# Designing a Nanobody Against a Prunus S-Protein Homolog

The target is an S-protein homolog from Prunus, possibly a single domain of it. The site spans strands, loops and a helix, where acidic side chains lie beside aromatic and aliphatic ones.

Target sequence: MRGSTVLLLLVLGFIGQKSSCIDIFPGKKHFVRIVNQLEKEQLDYHCRSADDDLGLRSLLPNGEWEFGFRNDFLKTHWDCDFWYANYSAHFRAFDLDDDFLEKCGGAHCIWAAREDGISLFSITENEWYIELGWTENKPHF

Starting nanobody: EVQLVESGGGLVQTGDSLRLSCAASGSTFANMRNAWFRQAPGKQRELVARVGSSGRTYYADFAKVRFTISRDTAKQTVYLQMSSLRPEDTAVYYCAVYIGRDAYWGQGTQVTVSS

Predicted starting complex, target first:
């Protein structure tokens, strides 16, 4: 498995600079975590950004996988596709947007696949919230 | 047990406003986490807006400017005020309450926006 190679910008601070400290600090590291909470089914998933494609991946029930990245000079988005059985879903798993970041409630955006939908964990509230449902992809017979 | 009944849907024209209501029975909204979802035919059910246990709200991107979730605790009712409606807002709108890790749904109310 390839380790995360999301481009990390190391911003060396300039000693003595009088600008705001926020202006010289590197971007915060963020994470997306995928958790398979399906009772018996494998979850297949595929997450992509503008710059990175993490490839098709699978998790057995209770499995989880996490990747990290920094939000730097571009507005970073991660979009994910999930599948199990004949169900699928497409959703924004991460967005560099204050309201989205507040929804995650911390550095980790933690997504769970369950039979009733896809849930996001709010770290600050310590609560799960279903964010979207599945699309059923019925056979054409 | 919680039962939810949505109302206020209907057929409207592009640019119109609607106010959806969701009345609870069988329990109280006093500590509630509430949401509105929508689902168009052949599409996944998606969050429109929610209010968490702290009273903090979240809106989907398509809703941030045009929609407002609110509650009337005395009436045990949650509202979705929708303005500047567009044909792509056509969907069944569902009220939900979060209890533990689960969501509980009403039957839904149809909103249809004609061009």
């Amino acid at each position: 498995m390839r380790g995360s190679t999301v481009l990390l910008l190391l911003v060396l601070g300039f000693i003595g600079q009088k600008s705001s400290c926020i202006d010289i600090f590197p971007g915060k590291k963020h994470f997306v975590r995928i958790v398979n909470q399906l009772e018996k089914e494998q979850l297949d998933y595929h997450c992509r950004s503008a710059d990175d494609d993490l490839g098709l991946r699978s998790l057995l029930p209770n499995g989880e996988w996490e990747f990290g990245f920094r939000n730097d000079f571009l507005k970073t988005h991660w979009d994910c596709d999930f599948w199990y059985a004949n169900y699928s879903a497409h959703f924004r798993a991460f967005d560099l947007d204050d309201d989205f970041l507040e929804k995650c409630g911390g550095a980790h955006c933690i997504w769970a696949a369950r039979e009733d939908g896809i849930s996001l964990f709010s770290i600050t509230e310590n609560e799960w919230y279903i964010e979207l449902g599945w699309t059923e992809n019925k056979p054409h017979f | 047990e919680v039962q939810l009944v949505e109302s206020g849907g209907g057929l409207v024209q592009t640019g119109d406003s609607l106010r959806l209501s969701c009345a609870a029975s069988g329990s109280t909204f006093a500590n509630m986490r509430n949401a509105w979802f929508r689902q168009a035919p052949g599409k996944q059910r998606e969050l429109v807006a929610r209010v968490g246990s702290s009273g903090r709200t979240y809106y989907a991107d398509f809703a941030k400017v045009r929609f407002t979730i609110s509650r009337d605790t005395a009436k045990q009712t949650v509202y979705l005020q929708m303005s500047s409606l567009r044909p792509e807002d056509t969907a069944v709108y569902y009220c939900a309450v979060y209890i533990g890790r689960d969501a509980y749904w009403g039957q839904g109310t149809q909103v249809t926006v004609s061009s």

Residues are numbered sequentially along each chain, not by an antibody scheme. All structures are modeled, and every outcome is a prediction from those models, not a measurement. Each variant is built on and compared with the running best, initially the starting nanobody.

## Variant 1

Problem: The binder's Arg33, in CDR1, forms a salt bridge with target Glu127 and rests on Tyr129. In CDR2, Gly52 grazes target Glu125 and Tyr129, Arg56 pairs with target Glu102, and Tyr58 hydrogen-bonds to target Lys103. What does R33L+G52K+R56L+Y58P do?

Solution: It brings a large predicted loss and is discarded. No reliable pose emerges. Removing positive charges that face glutamates plausibly hurts, but no single change can be blamed.

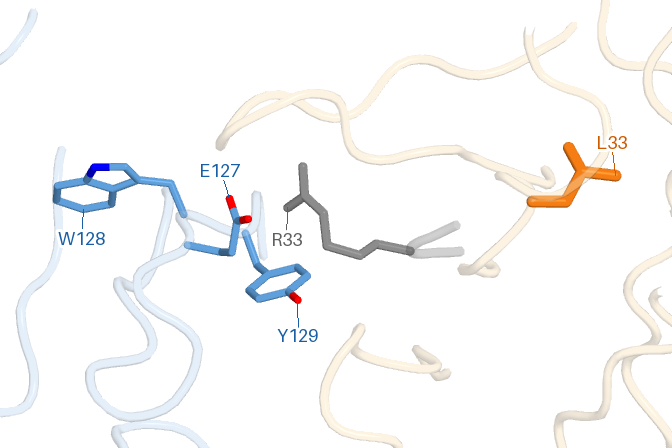
R33L, laid onto the earlier pose, with the old side chain gray, the new one orange, and target Glu127, Trp128 and Tyr129 blue. These views use one predicted model apiece and draw its polar contacts as dashes; a bond that most other predictions lack is treated as absent in the text.

## Variant 2

Problem: The binder's Gly52 has no side chain and only brushes target Glu125 and Tyr129. How does G52S fare?

Solution: It comes out ahead in the prediction and becomes the running best. Ser52 touches the same residues just as lightly, while binder Asp61 moves near the like-charged target Asp97. These contacts do not explain the gain; serine may steady CDR2, being less flexible than glycine.

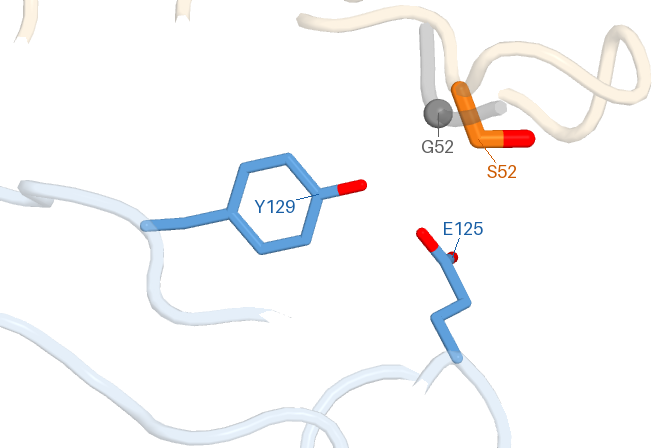
G52S beside target Glu125 and Tyr129.

## Variant 3

Problem: In the binder's CDR2, Arg50 pairs with target Glu131, Ser52 grazes target Glu125 and Tyr129, and Tyr58 lies against target Asp99 and Lys103. Arg101, in CDR3, contacts target Gln37, Arg114 and Trp128. What follows from R50D+S52I+Y58S+R101F?

Solution: The variant is far less likely to bind, by the model, and is dropped. Its placement is uncertain. An aspartate facing target Glu131 could be repelled, though the other changes may also contribute.

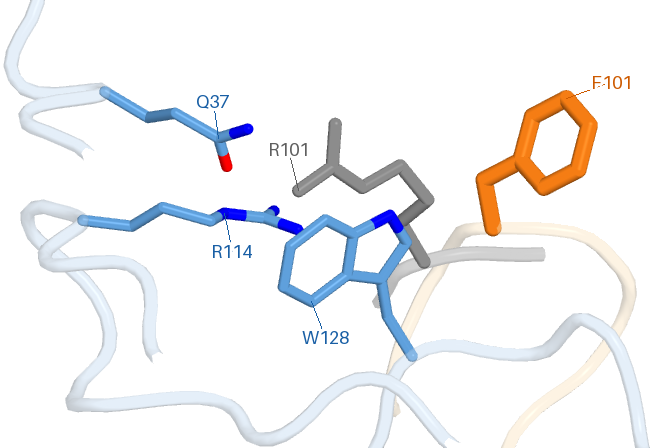
R101F, laid onto the earlier pose, with target Gln37, Arg114 and Trp128.

## Variant 4

Problem: Tyr98, in the binder's CDR3, sits against target Tyr129 and Ile130 and hydrogen-bonds to the Ile130 backbone. What is the effect of Y98H?

Solution: The predicted effect is strongly negative, so tyrosine stays. His98 still touches both residues but bonds to the backbone of target Trp128 instead. Although new hydrogen bonds appear elsewhere, binder framework residues Arg45 and Leu47 lose their backbone pairing with target Gly133 and Glu131. The shorter side chain may pull the binder out of register.

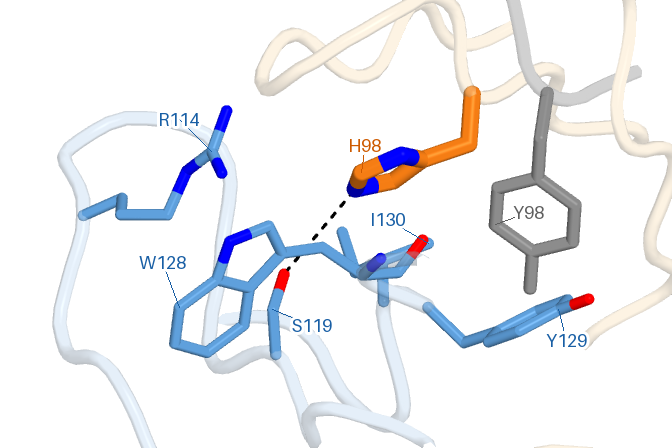
Y98H among target Arg114, Trp128, Tyr129 and Ile130.

## Variant 5

Problem: Asp102, in the binder's CDR3, makes a salt bridge with target Arg114 and lies near the negative target Asp116. How does D102S compare?

Solution: This is a predicted gain, and D102S joins G52S in the running best. Ser102 only skims target Arg114, Asp116 and Ile130, and binder Arg101 loses its backbone hydrogen bond to target Arg114. Relief from repulsion apparently outweighs the lost bonds.

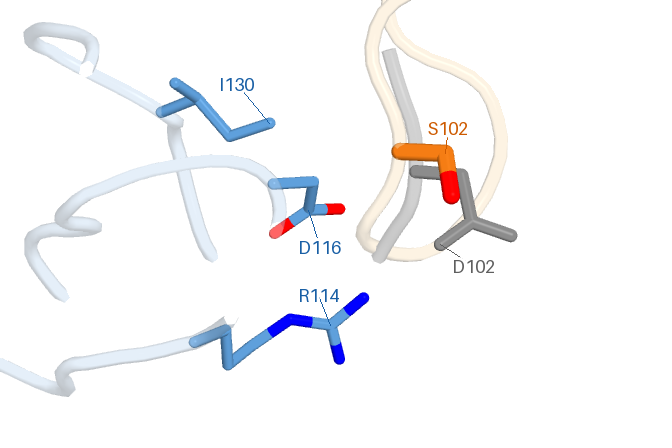
D102S near target Arg114, Asp116 and Ile130.

## Variant 6

Problem: The binder's Tyr98 lays its ring against target Tyr129 and Ile130. What happens with the aliphatic change Y98I?

Solution: It falls far behind in the prediction and is set aside. The model finds no dependable pose. Branched isoleucine has neither a flat ring nor a hydroxyl, so hydrophobicity alone seems insufficient here.

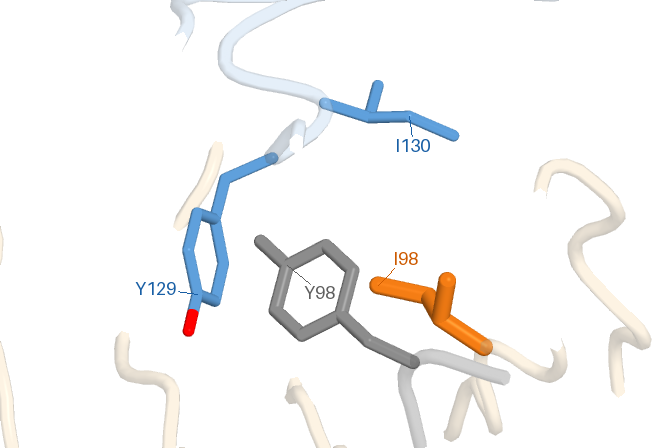
Y98I with target Tyr129 and Ile130.

## Variant 7

Problem: Y98F keeps the ring of binder Tyr98, which meets target Tyr129 and Ile130, and removes its hydroxyl. What does the model predict?

Solution: It predicts a large loss, and Tyr98 is retained. Phe98 preserves the packing but lacks the hydrogen bond to the backbone of target Ile130. Together with histidine and isoleucine, this suggests that the position needs a hydroxyl held at tyrosine's reach.

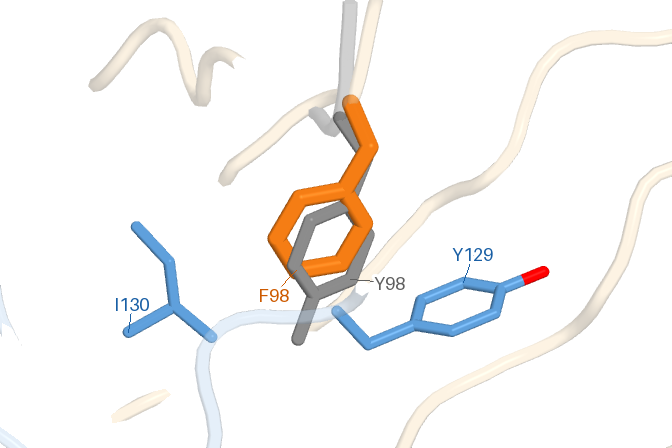
Y98F beside target Tyr129 and Ile130.

## Variant 8

Problem: The binder's Asn31, in CDR1, has no lasting target contact. Its Arg56 pairs with target Glu102, its Tyr58 rests on target Asp99 and Lys103, and its Ala103, in CDR3, grazes target Ile130. How does N31D+R56K+Y58I+A103V perform?

Solution: It comes out far behind in the prediction and is not kept. Lys56 bridges to target Glu102 and Glu125, and Val103 presses on target Ile130, but Ile58 retains only packing against target Lys103. Binder Gln44 loses its bond to target His90, and binder Arg101 its packing against target Trp128. These losses may outweigh the additions, though their source is not isolated.

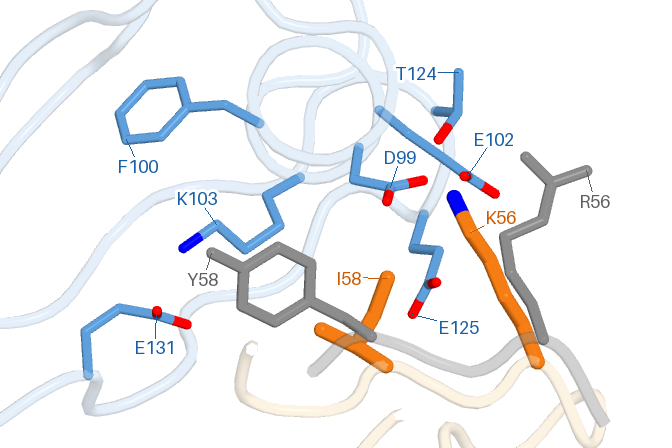
Y58I+R56K with target Asp99, Glu102, Lys103 and Glu125.

## Variant 9

Problem: The binder's Tyr58 lies on the target helix at Asp99 and Lys103, hydrogen-bonding to the lysine. What does Y58F do?

Solution: The prediction is about level, and the running best stands. Phe58 gives up the hydrogen bond and settles against target Glu102 and Lys103. This hydroxyl, unlike that of binder Tyr98, appears dispensable.

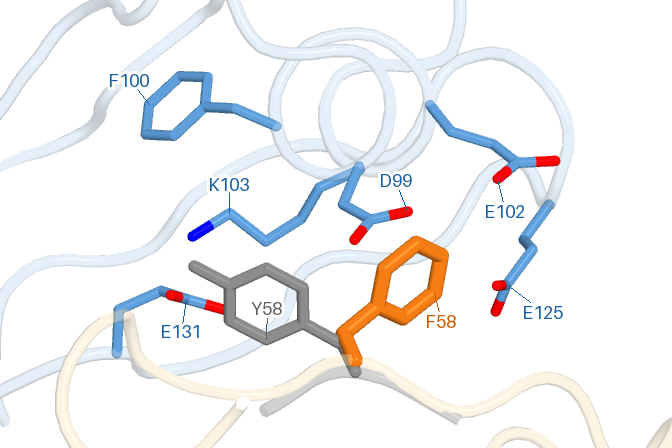
Y58F near target Asp99, Glu102 and Lys103.

## Variant 10

Problem: Y58T puts a small polar side chain where the binder's ring meets target Asp99 and Lys103. Which way does the prediction go?

Solution: The variant is less likely to bind, by the model, and is rejected. Thr58 touches only target Lys103, without a hydrogen bond. Since phenylalanine manages without that bond, reduced coverage of the helix is the likelier cause.

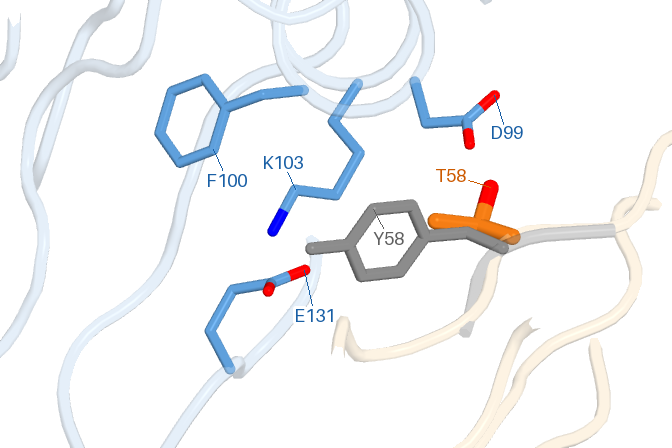
Y58T with target Asp99, Phe100 and Lys103.

## Variant 11

Problem: In the running best, Arg33 pairs with target Glu127, leans on Tyr129 and hydrogen-bonds to the Trp128 backbone. What comes of R33K?

Solution: A large predicted loss follows, so arginine remains. Lys33 keeps the salt bridge and packing but not the bond to target Trp128. Charge alone is apparently not enough; arginine's broad, flat guanidinium group may fit this surface better.

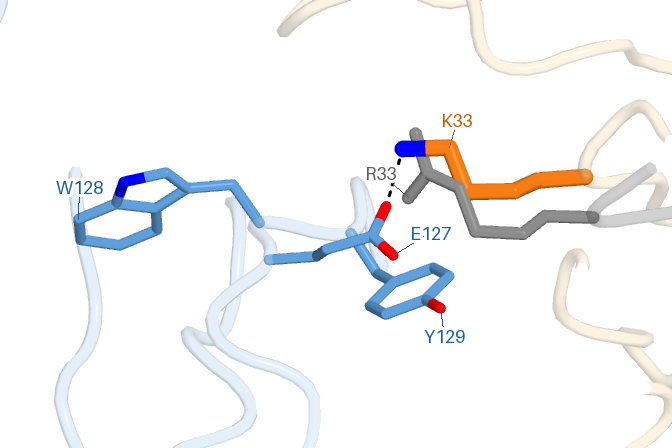
R33K beside target Glu127, Trp128 and Tyr129.

## Variant 12

Problem: The binder's Arg56 pairs with target Glu102, and its Tyr58 contacts target Asp99 and Lys103. Its Ser102 and Ala103 both brush target Ile130. What is the result of R56L+Y58F+S102E+A103S?

Solution: The predicted effect is strongly negative, and nothing is carried forward. Leu56 loses the salt bridge, Phe58 rests on the helix, Glu102 of the binder finds no stable partner, and Ser103 bonds to target Asp116. Binder Phe37 and Leu47 lose interactions with target Glu131. Y58F alone is neutral, so the cost probably comes from the other changes or the combination, perhaps through a more negative charge near an acidic site.

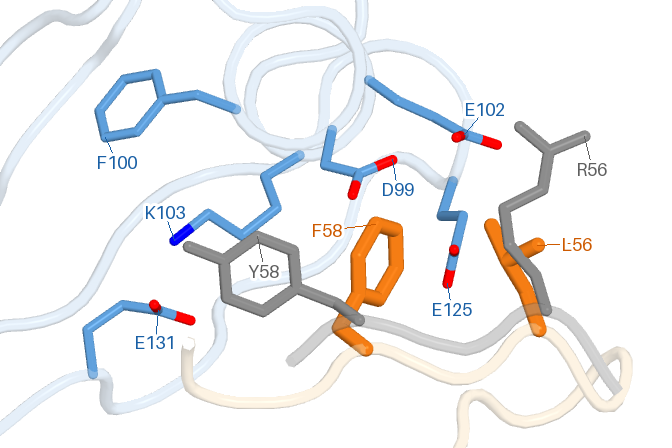
Y58F+R56L with target Asp99, Glu102, Lys103 and Glu125.

## Variant 13

Problem: The binder's Thr57 in CDR2 and Ile99 in CDR3 make no persistent contact, while its Tyr58 meets the target helix and its Tyr98 meets target Tyr129 and Ile130. How does T57A+Y58F+Y98F+I99P fare?

Solution: By the model, it is much less likely to bind, and it is abandoned. No trustworthy pose is available. Y98F is already costly alone and could account for the result, while proline may also distort CDR3.

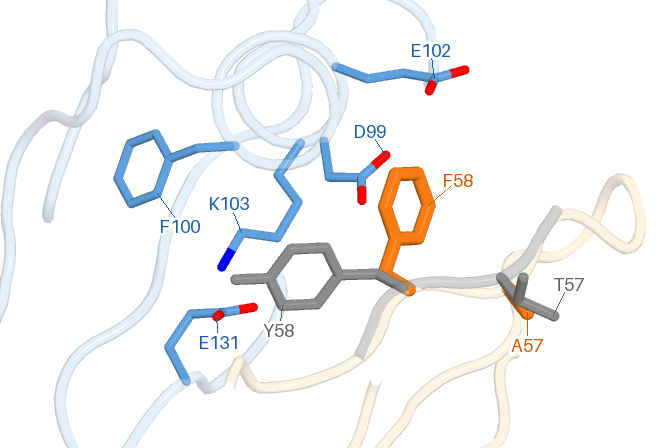
Y58F+T57A near target Asp99, Glu102 and Lys103.

## Variant 14

Problem: N31D adds a negative charge to the binder's CDR1, where Asn31 has no regular partner on the target. What is the effect?

Solution: There is essentially no predicted change, so the running best is unaltered. Asp31 likewise makes no stable contact, which probably explains the tolerance.

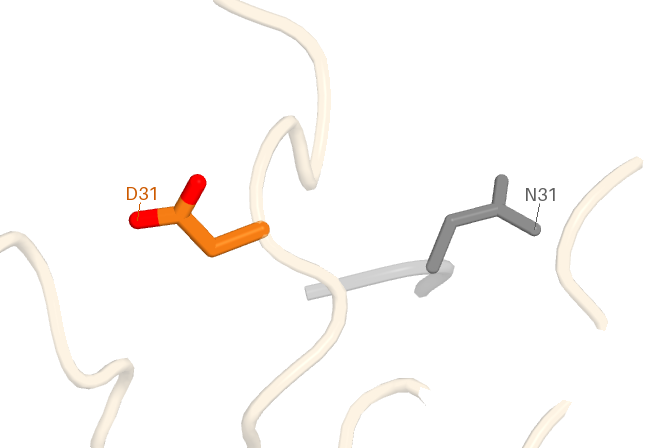
N31D, with the old binder laid onto the new pose and no target residue close enough to draw.

## Variant 15

Problem: The binder's Arg50 lies against target Tyr129 and forms a salt bridge with Glu131. What does the aromatic change R50F do?

Solution: It produces a large predicted loss, and Arg50 stays. The variant cannot be placed with confidence. Phenylalanine cannot form the salt bridge, and presumably leaves target Glu131 without a countercharge.

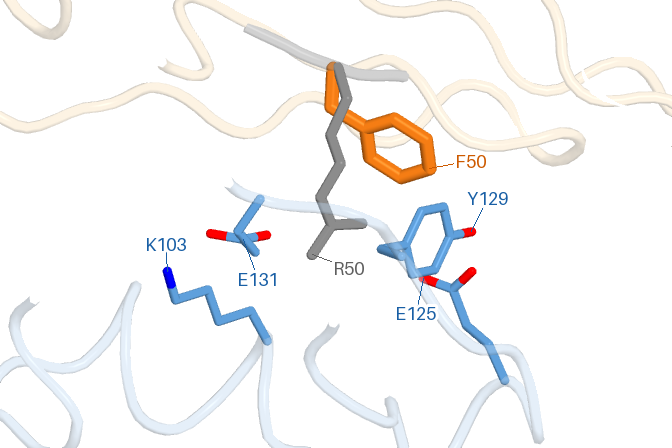
R50F, laid onto the earlier pose, with target Lys103, Glu125, Tyr129 and Glu131.

## Variant 16

Problem: The binder's Asn31 and its CDR2 residues Ser53 and Ser54 have no lasting contacts, while its Tyr58 touches target Asp99 and Lys103. How does N31D+S53R+S54D+Y58F compare?

Solution: It comes out ahead in the prediction, and all four changes enter the running best. Arg53 forms a salt bridge with target Glu127, Phe58 lies on target Glu102 and Lys103, and binder Asp31 and Asp54 remain unengaged. Target Glu125 gains a salt bridge from binder Arg50 and a hydrogen bond from binder Ser52.

N31D and Y58F are each neutral alone, making S53R a plausible contributor, but it is not separated from S54D or the combination. Binder Arg33 also loses its bond to target Trp128, so that bond may not fully explain the R33K result.

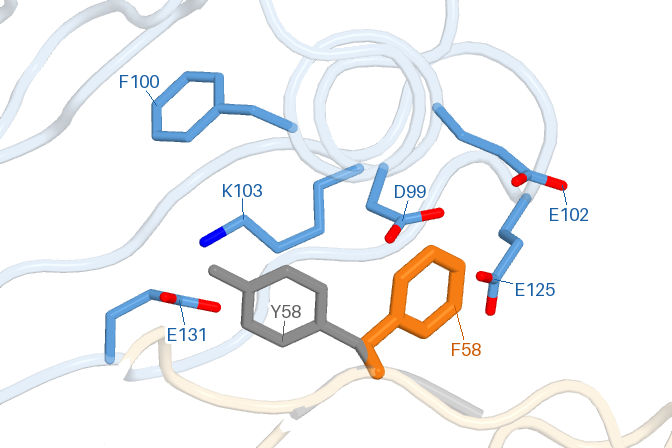
Y58F among target Asp99, Glu102, Lys103 and Glu125.

## Variant 17

Problem: The binder's Arg50 now pairs with target Glu125 and Glu131 while resting on Tyr129. What does R50F do in this setting?

Solution: The predicted effect is again strongly negative, and the change is discarded. The binder adopts a different pose, with Phe50 against target His46, Gly55 and Leu56. This suggests that Arg50 helps hold the binder at the acidic site.

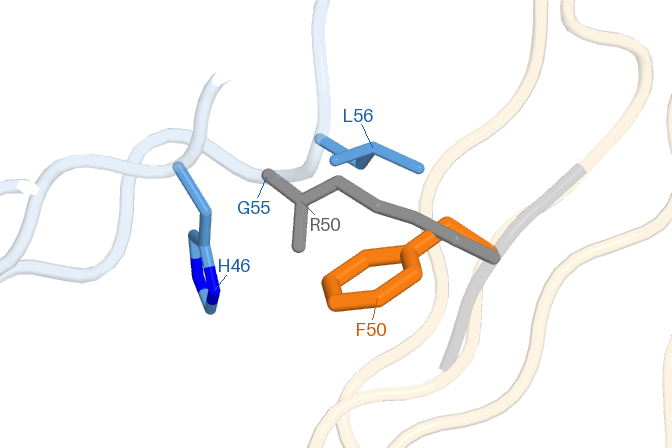
R50F, with the old binder laid onto the new pose, beside target His46, Gly55 and Leu56.

## What the target wants

The best design overall is variant 16, which carries N31D+G52S+S53R+S54D+Y58F+D102S. It comes out far ahead of the start in the prediction, with a confidently modeled interface.

Final nanobody: EVQLVESGGGLVQTGDSLRLSCAASGSTFADMRNAWFRQAPGKQRELVARVSRDGRTFYADFAKVRFTISRDTAKQTVYLQMSSLRPEDTAVYYCAVYIGRSAYWGQGTQVTVSS

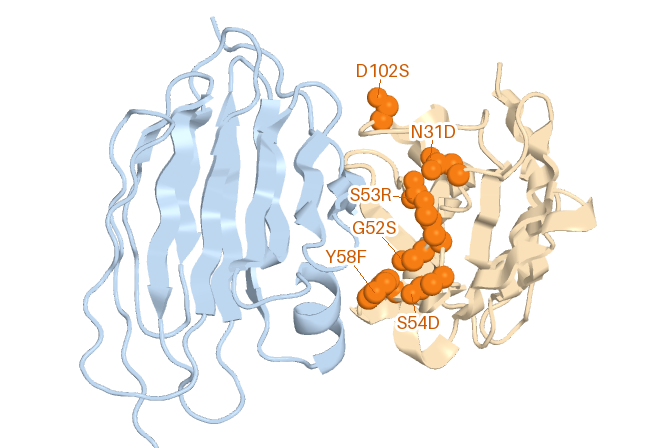
The final complex, with the target pale blue, the binder pale orange and side chains that differ from the start as orange spheres.

The predictions favor arginines facing the target's glutamates: binder positions 33 and 53 at Glu127, position 50 at Glu125 and Glu131, and position 56 at Glu102. Single changes support Arg33 and Arg50, whereas the evidence for Arg53 and Arg56 comes only from combinations.

They also favor tyrosine at binder position 98, bonded to the backbone of target Ile130, and either tyrosine or phenylalanine at 58 against the helix. Serine is preferred to glycine at binder position 52 and to aspartate at 102. The framework takes part too, with Phe37 against target Ile130 and Glu131, and Gln44, Arg45 and Leu47 bonded to the target backbone.

By these predictions, a binder should avoid lysine at 33, phenylalanine at 50, a small side chain at 58, an acid at 102 near target Asp116, and the loss of tyrosine's hydroxyl at 98.